The target was the antirestriction protein ArdR from Gammaproteobacteria.

Target sequence: MKAIVTIAQLIEALRSTAAKWRAGNQEHREGVVLVWDGEVYGWKNELRDPDSERPSAYALDKAGLIFRAEGGDDYNGAKAWVAVDPDTQ

Starting antibody Fv, numbered sequentially along each chain: VH: EVQLVQSGAEVKKPGSSVKVSCKASGGTFSDSDISWVRQAPGQGLEWMGVIDVAGGITNYAQKFQGRVTITADESTSTAYMELSSLRSEDTAVYYCARGNPYGRRSGFLYWGQGTLVTVSS VL: NFMLTQPHSVSESPGKTVTISCTRSSGSIGSSYVQWYQQRPGSAPTTVIYEDGIRPSGVPDRFSGSIDSSSNSASLTISGLKTEDEADYYCQSYDKSLKSYVFGGGTKLTVL

A model of the two together, with the target as the first chain:
Amino acid sequence: MKAIVTIAQLIEALRSTAAKWRAGNQEHREGVVLVWDGEVYGWKNELRDPDSERPSAYALDKAGLIFRAEGGDDYNGAKAWVAVDPDTQ
Amino acid sequence: EVQLVQSGAEVKKPGSSVKVSCKASGGTFSDSDISWVRQAPGQGLEWMGVIDVAGGITNYAQKFQGRVTITADESTSTAYMELSSLRSEDTAVYYCARGNPYGRRSGFLYWGQGTLVTVSS
Amino acid sequence: NFMLTQPHSVSESPGKTVTISCTRSSGSIGSSYVQWYQQRPGSAPTTVIYEDGIRPSGVPDRFSGSIDSSSNSASLTISGLKTEDEADYYCQSYDKSLKSYVFGGGTKLTVL
Repeated sequence: MKAIVTIAQLIEALRSTAAKWRAGNQEHREGVVLVWDGEVYGWKNELRDPDSERPSAYALDKAGLIFRAEGGDDYNGAKAWVAVDPDTQ
Repeated sequence: EVQLVQSGAEVKKPGSSVKVSCKASGGTFSDSDISWVRQAPGQGLEWMGVIDVAGGITNYAQKFQGRVTITADESTSTAYMELSSLRSEDTAVYYCARGNPYGRRSGFLYWGQGTLVTVSS
Repeated sequence: NFMLTQPHSVSESPGKTVTISCTRSSGSIGSSYVQWYQQRPGSAPTTVIYEDGIRPSGVPDRFSGSIDSSSNSASLTISGLKTEDEADYYCQSYDKSLKSYVFGGGTKLTVL
């Protein structure tokens, strides 16, 4: 992220990134798209196993709901998926 | 882009050791783990172990515990695998491999070209 | 710990579609990412599917990965088969309890 952004701008950027990836990967319209530093790096058939991801990774479901991997550390992976609330700043 | 270049083929006697190198270029060396995978003639792929380059933390497959040592030298962007007490069954092509830094505990995006180690009396 | 089971061989004609299965013996297939590697004779493996569904740069979109929780398996699907797709294919996943990587036994794909 190169500039200060609002939560709303972050959410829109993540949704746009995931939607673009899904358009080129139509066999994966379900499940969640995994994003790190603005790049899609993975896909899973459902939201699970936060310890497979680094803290601060994002997951986006087919409806555009966004979850952030939280807790833990880079070696052990994250502890939980936490919903990103567009009303939180 | 990311490239992994390994040292040349080796012929070894039983009971000796071999040390294979894997020089990385492109990307940042410490961003990803380096794994070693071997393949005996006509056989499948077998994972041997991994080093987390940034922390220096290693983990080895139980089969190789006590015989394998994996190290990394950040100044030369090179990982090493040393296998001791060699037997004829250790004849194989040895590969280094690495993933990307974004996910954890997944697998490999990039593979070295392989190093044939032949163990014969 | 678990094993990943693949068919020993599969074959199909150019232009057709083939699916290679990868079944996990215990624990959920979805608990760890699945990768797929292609290996042509005499060559190093290359990655065709990374982290369940990602095609690395240069991999054609006719390669796709999928997960089926009901059969506890992953699949590699190759559509529009070409003769250059003839190779061995390996799936791979991660065993969290042993902290080790597990490969399937490999599948020889023949393009008739």

All structures and outcomes described here were predicted by computation, and none was checked by measurement.

## Design 1: light I54M

Light I54, in CDR-L2, rested against target W21, Y41 and G42. Engineered into the starting parent, the I54M edit was predicted to loosen binding greatly. The variant could not be placed reliably on the target, so its contacts were unknown. One inference was that this aromatic patch suited compact, branched isoleucine better than long, flexible methionine.

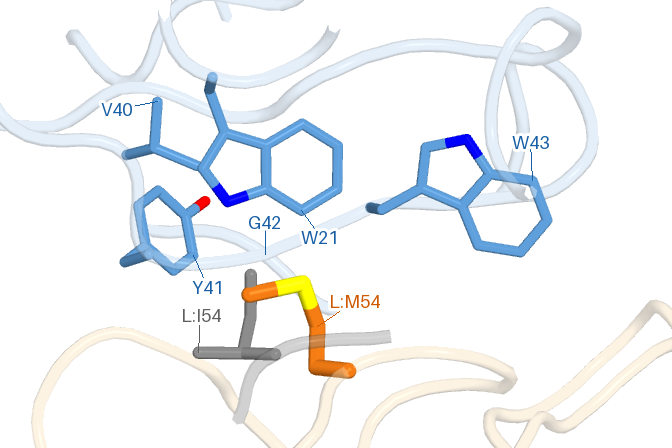
Light I54M beside target W21, Y41 and W43, with the old side chain gray, the new one orange and target residues blue. Dashes in these pictures mark polar contacts in a single prediction; only those that persist from model to model count as bonds in the text.

## Design 2: light D52E

The D52E edit lengthened an acidic CDR-L2 side chain that lay against target W43. In predicted binding, the advantage went to the variant, which became the parent.

Light E52 still touched target W43, but also met K44, hydrogen-bonded to the N45 backbone and formed a salt bridge with R48. The extra methylene probably brought the carboxylate within reach of these partners. Elsewhere, the light G53 backbone gained a hydrogen bond to target H28, while light K96 and K99 settled against target S52 and Y75, respectively.

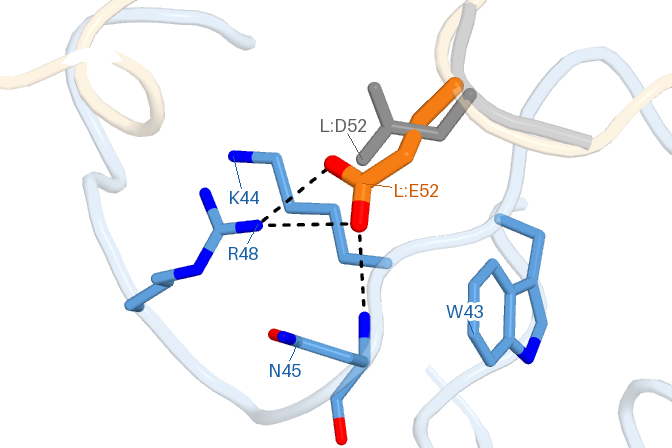
Light D52E with target W43, K44, N45 and R48.

## Design 3: heavy G103M and light Y33V

Heavy G103, in CDR-H3, only grazed target Y41 and R54. Light Y33, in CDR-L1, lay against target K44 and E53 and hydrogen-bonded to the latter. Introducing G103M and Y33V together gave much looser predicted binding, and no dependable complex emerged. Valine lacked tyrosine's reach and hydroxyl, and methionine may have crowded the heavy loop, but the effects could not be separated.

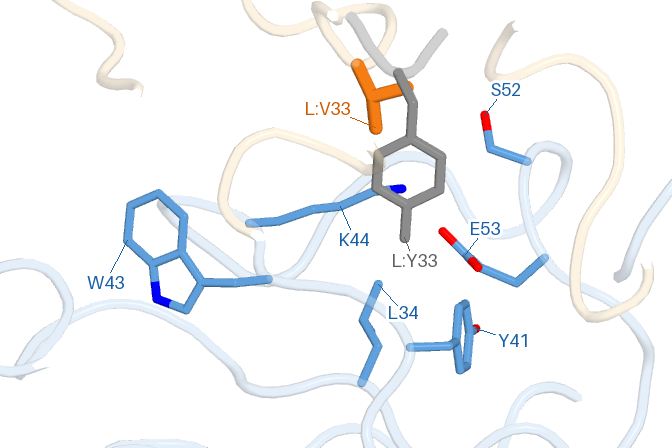
Light Y33V with target Y41, K44 and E53.

## Design 4: light E51D and G53E

In CDR-L2, light E51 touched target Y41 and shared a backbone hydrogen bond with target W43, while the light G53 backbone bonded to target H28. The binder with E51D and G53E was predicted to fall far short of the parent. Its position on the target was uncertain, so contacts could not show whether the shorter acid or the replacement of a flexible glycine was responsible.

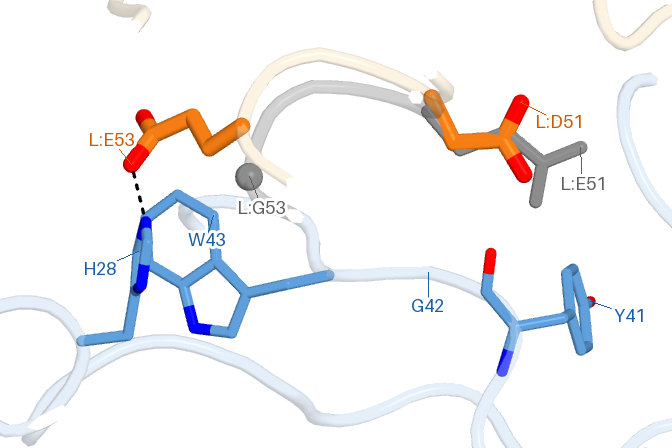
Light G53E and E51D with target H28, Y41, G42 and W43.

## Design 5: light Y33F

The light Y33F edit kept the ring that met target K44 and E53 but removed the hydroxyl. In the model, it appeared to impair binding severely, and no convincing arrangement of the complex was found. Since nothing else had been edited, the hydroxyl's hydrogen bond to target E53 was probably important.

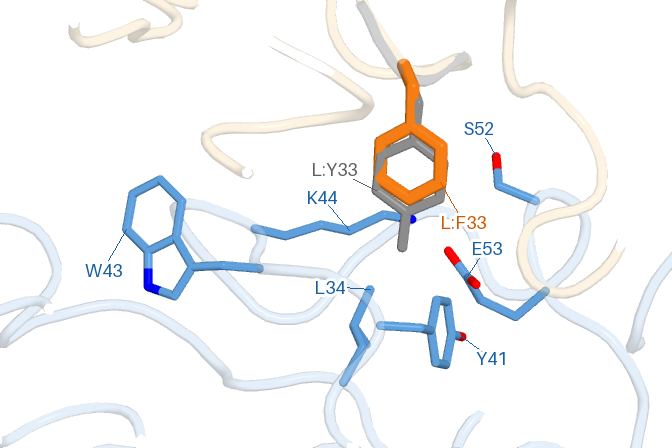
Light Y33F beside target Y41, K44 and E53.

## Design 6: heavy G103R and light Y33P

These edits replaced the heavy-chain glycine near target Y41 and R54 and the light-chain tyrosine bonded to target E53. Built into the parent, they were predicted to weaken binding sharply.

Heavy R103 touched target Y41, hydrogen-bonded to the S52 backbone and formed a salt bridge with E53. Light P33, however, made no lasting contact, and heavy R104 lost its hold on target R54 and D74. The new salt bridge apparently could not offset these losses, although neither edit was tested alone.

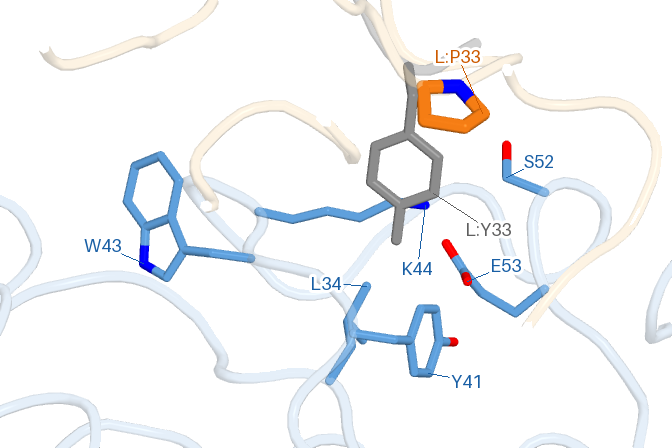
Light Y33P with target K44, S52 and E53.

## Design 7: light G30D

Light G30, in CDR-L1, hydrogen-bonded through its backbone to target R48. When G30D was compared with the parent, predicted binding strongly favored the parent.

Light D30 kept that bond and leaned against target R48, but its carboxylate lay near the similarly charged target E46. Hydrogen bonds from light S31 to target S52 and from heavy R104 to target D74 disappeared. Repulsion, or the loss of glycine's backbone freedom, may have shifted the fit.

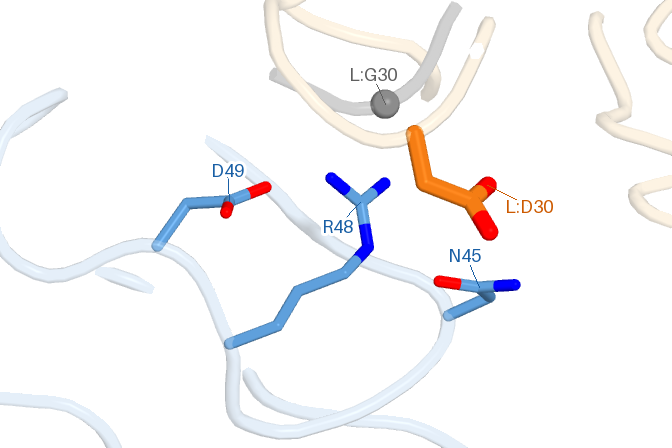
Light G30D with target N45, R48 and D49.

## Design 8: heavy Y102I and light G30R

Heavy Y102, in CDR-H3, contacted target W36, E39 and Y41, while the light G30 backbone bonded to target R48. With Y102I and G30R introduced, computed binding became far looser. The variant had no trustworthy placement. Losing a broad aromatic ring, adding bulk at the glycine, or both could have been the cause.

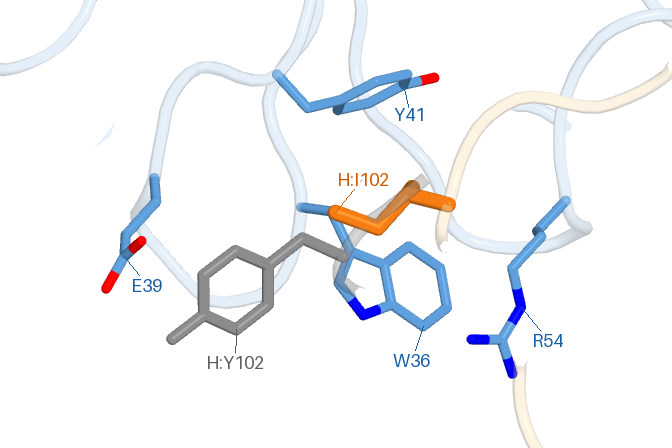
Heavy Y102I with target W36, E39, Y41 and R54.

## Design 9: light Y50M and G53H

Light Y50, a framework residue, brushed target Y41, and light G53 made its backbone bond to target H28. The binder with Y50M and G53H was predicted to underperform the parent by a wide margin.

Light M50 found no consistent partner, whereas light H53 lay against target H28 and W43. Light E51 and E52 lost their hydrogen bonds to the backbone of target W43 and N45, respectively. The histidine may have pushed CDR-L2 away from the target strand, though Y50M could also have contributed.

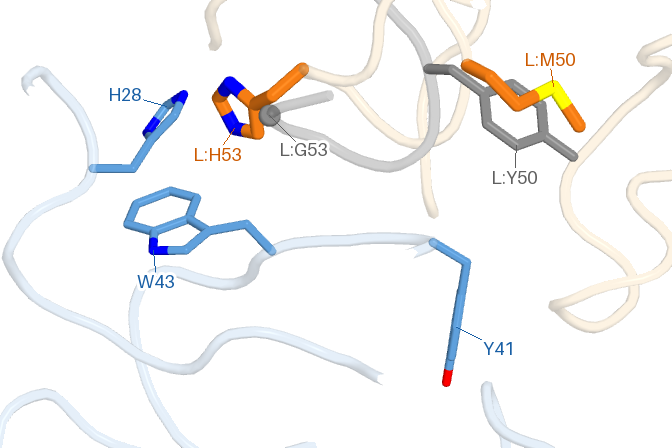
Light G53H and Y50M with target H28, Y41 and W43.

## Design 10: light Y33L

The light Y33L edit put an aliphatic side chain where tyrosine had met target K44 and E53. It appeared to impair modelled binding greatly, leaving no reliable complex to inspect. Like phenylalanine, valine and proline, leucine offered no side-chain hydrogen bond to target E53, a plausible common explanation.

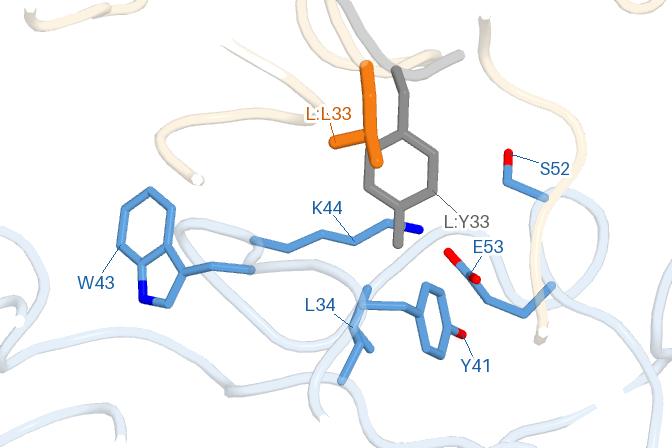
Light Y33L with target L34, K44 and E53.

## Design 11: light E51D and K99E

Light E51 touched target Y41 and paired with the target W43 backbone, while light K99, in CDR-L3, rested on target Y75. Engineered into the parent, E51D and K99E were predicted to tighten binding, and both were carried forward in the new parent.

Light D51 preserved the glutamate's contacts, and light E99 hydrogen-bonded to target Y75. Heavy Y102 now reached target D37, heavy R104 bonded to the target D51 backbone, and light I54 met target W43, although light K96 let go of target S52. The bond to Y75 and a closer fit may both have helped, but neither edit could be credited alone. In hindsight, G53E was the likelier problem in design 4.

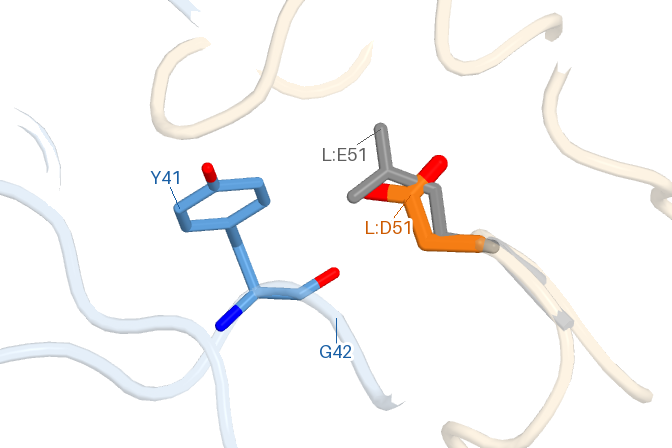
Light E51D with target Y41 and G42.

## Design 12: light I54M

In the new parent, light I54 nestled among target W21, Y41, G42 and W43. Set against I54M, this parent held a large advantage in predicted binding.

Light M54 gained target V40 but lost W43. The backbone bond between light D51 and target W43 also vanished, as did the contact of light S64 with target E27. As in design 1, shape seemed to matter beyond hydrophobicity alone.

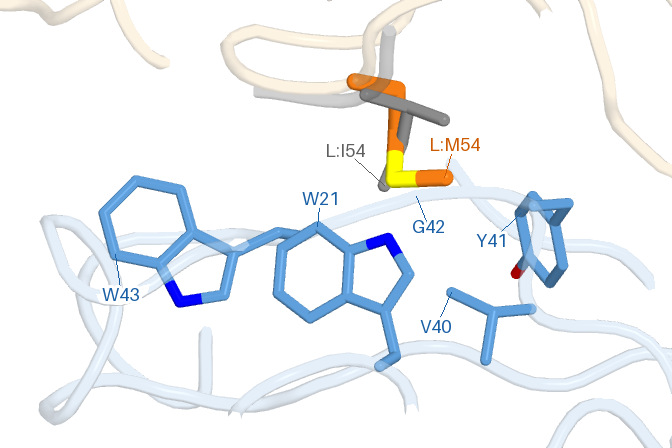
Light I54M with target W21, V40, Y41, G42 and W43.

## Design 13: light D51E and I54M

Light D51 and I54 both contacted the target strand bearing Y41 and W43. Restoring glutamate with D51E while introducing I54M produced much looser predicted binding.

Light M54 again traded target W43 for V40. Light E51 kept the backbone bond to target W43, but heavy P101 and R105 lost their hydrogen bonds to target R54 and Y75, respectively. Preserving the strand pairing was thus apparently not enough to accommodate methionine.

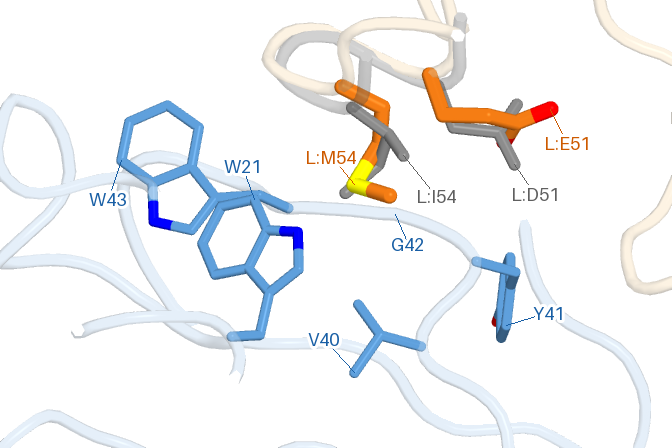
Light I54M and D51E with target W21, V40, Y41 and W43.

## Design 14: heavy P101E and R104L

In CDR-H3, the heavy P101 backbone bonded to target R54. Heavy R104 hydrogen-bonded to the backbone of target D51, D74 and Y75 and lay along E53, R54 and G77. The binder with P101E and R104L was predicted to trail far behind the parent.

No credible binding geometry emerged. Leucine could not reproduce arginine's side-chain hydrogen bonds, and removing proline may have slackened the loop, but their contributions remained unresolved.

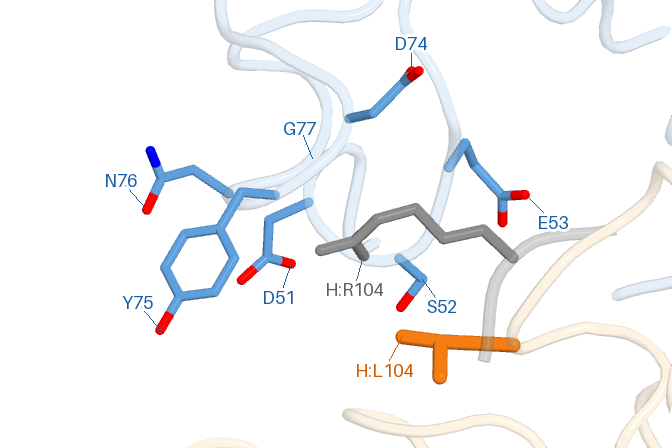
Heavy R104L, with the variant overlaid on the parent's pose, near target D51, E53, D74, Y75 and G77.

## Design 15: light S31N

Light S31, in CDR-L1, used its backbone to hydrogen-bond with target S52. In the prediction, S31N appeared to impair binding severely. Light N31 only skimmed target D49 and S52, and heavy P101 and R105 lost their bonds to target R54 and Y75. Despite some new contacts elsewhere, the larger side chain probably disturbed the seating of both chains.

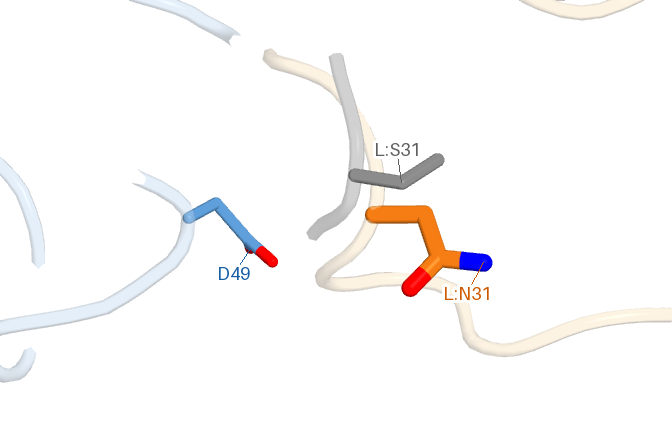
Light S31N beside target D49.

## Design 16: heavy Y102K and light I54M

Heavy Y102 lay against target W36, D37 and E39, and light I54 against target W21, Y41, G42 and W43. Added to the parent, Y102K and I54M were predicted to loosen binding greatly.

Heavy K102 formed a salt bridge with target E39 and bonded through its backbone to target R54. Light M54 again exchanged target W43 for V40, light D51 lost target Y41 and W43, and light R55 lost its bond to target G24. Since I54M alone had been costly, the lysine's own effect was unclear.

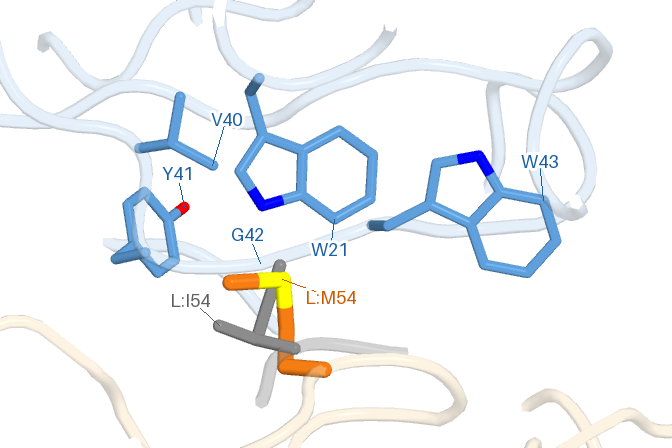
Light I54M among target W21, V40, Y41, G42 and W43.

## What the predictions favored

The best overall was design 11, carrying light E51D, D52E and K99E. It was predicted to bind far better than the starting antibody, with moderate confidence in the modelled interface.

Final sequence: VH: EVQLVQSGAEVKKPGSSVKVSCKASGGTFSDSDISWVRQAPGQGLEWMGVIDVAGGITNYAQKFQGRVTITADESTSTAYMELSSLRSEDTAVYYCARGNPYGRRSGFLYWGQGTLVTVSS VL: NFMLTQPHSVSESPGKTVTISCTRSSGSIGSSYVQWYQQRPGSAPTTVIYDEGIRPSGVPDRFSGSIDSSSNSASLTISGLKTEDEADYYCQSYDKSLESYVFGGGTKLTVL

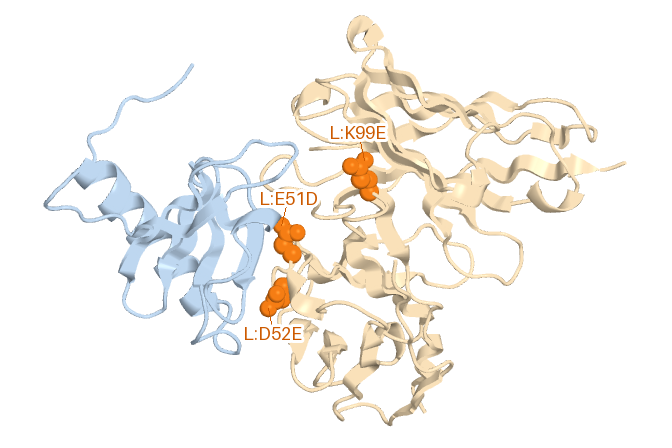
The final complex, with the target pale blue, the binder pale orange and side chains that differ from the start as orange spheres.

The predictions favored a CDR-L2 fitted closely to the target strand around Y41 and W43. Light position 51 supplied backbone pairing, glutamate at light 52 reached target R48, and branched, hydrophobic light I54 met the aromatic patch at target W21. Light R55 paired with target E27, and light position 33 called for tyrosine, with its hydroxyl available to target E53.

In CDR-H3, the favored design kept aromatic heavy Y102 against target W36, heavy P101 bonded to target R54, and heavy R104 and R105 bonded to the target backbone. In CDR-L3, basic light K96 paired with target D51, and acidic light E99 bonded to target Y75. None of these CDR-H3 or CDR-L3 positions was tested alone.

The predictions argued against methionine at light 54, loss of the hydroxyl at light 33, aspartate at light 30 and asparagine at light 31. Less certainly, they discouraged replacing the glycines at light 53 and heavy 103. New contacts, even salt bridges, generally did not compensate for disturbing the existing hydrogen bonds.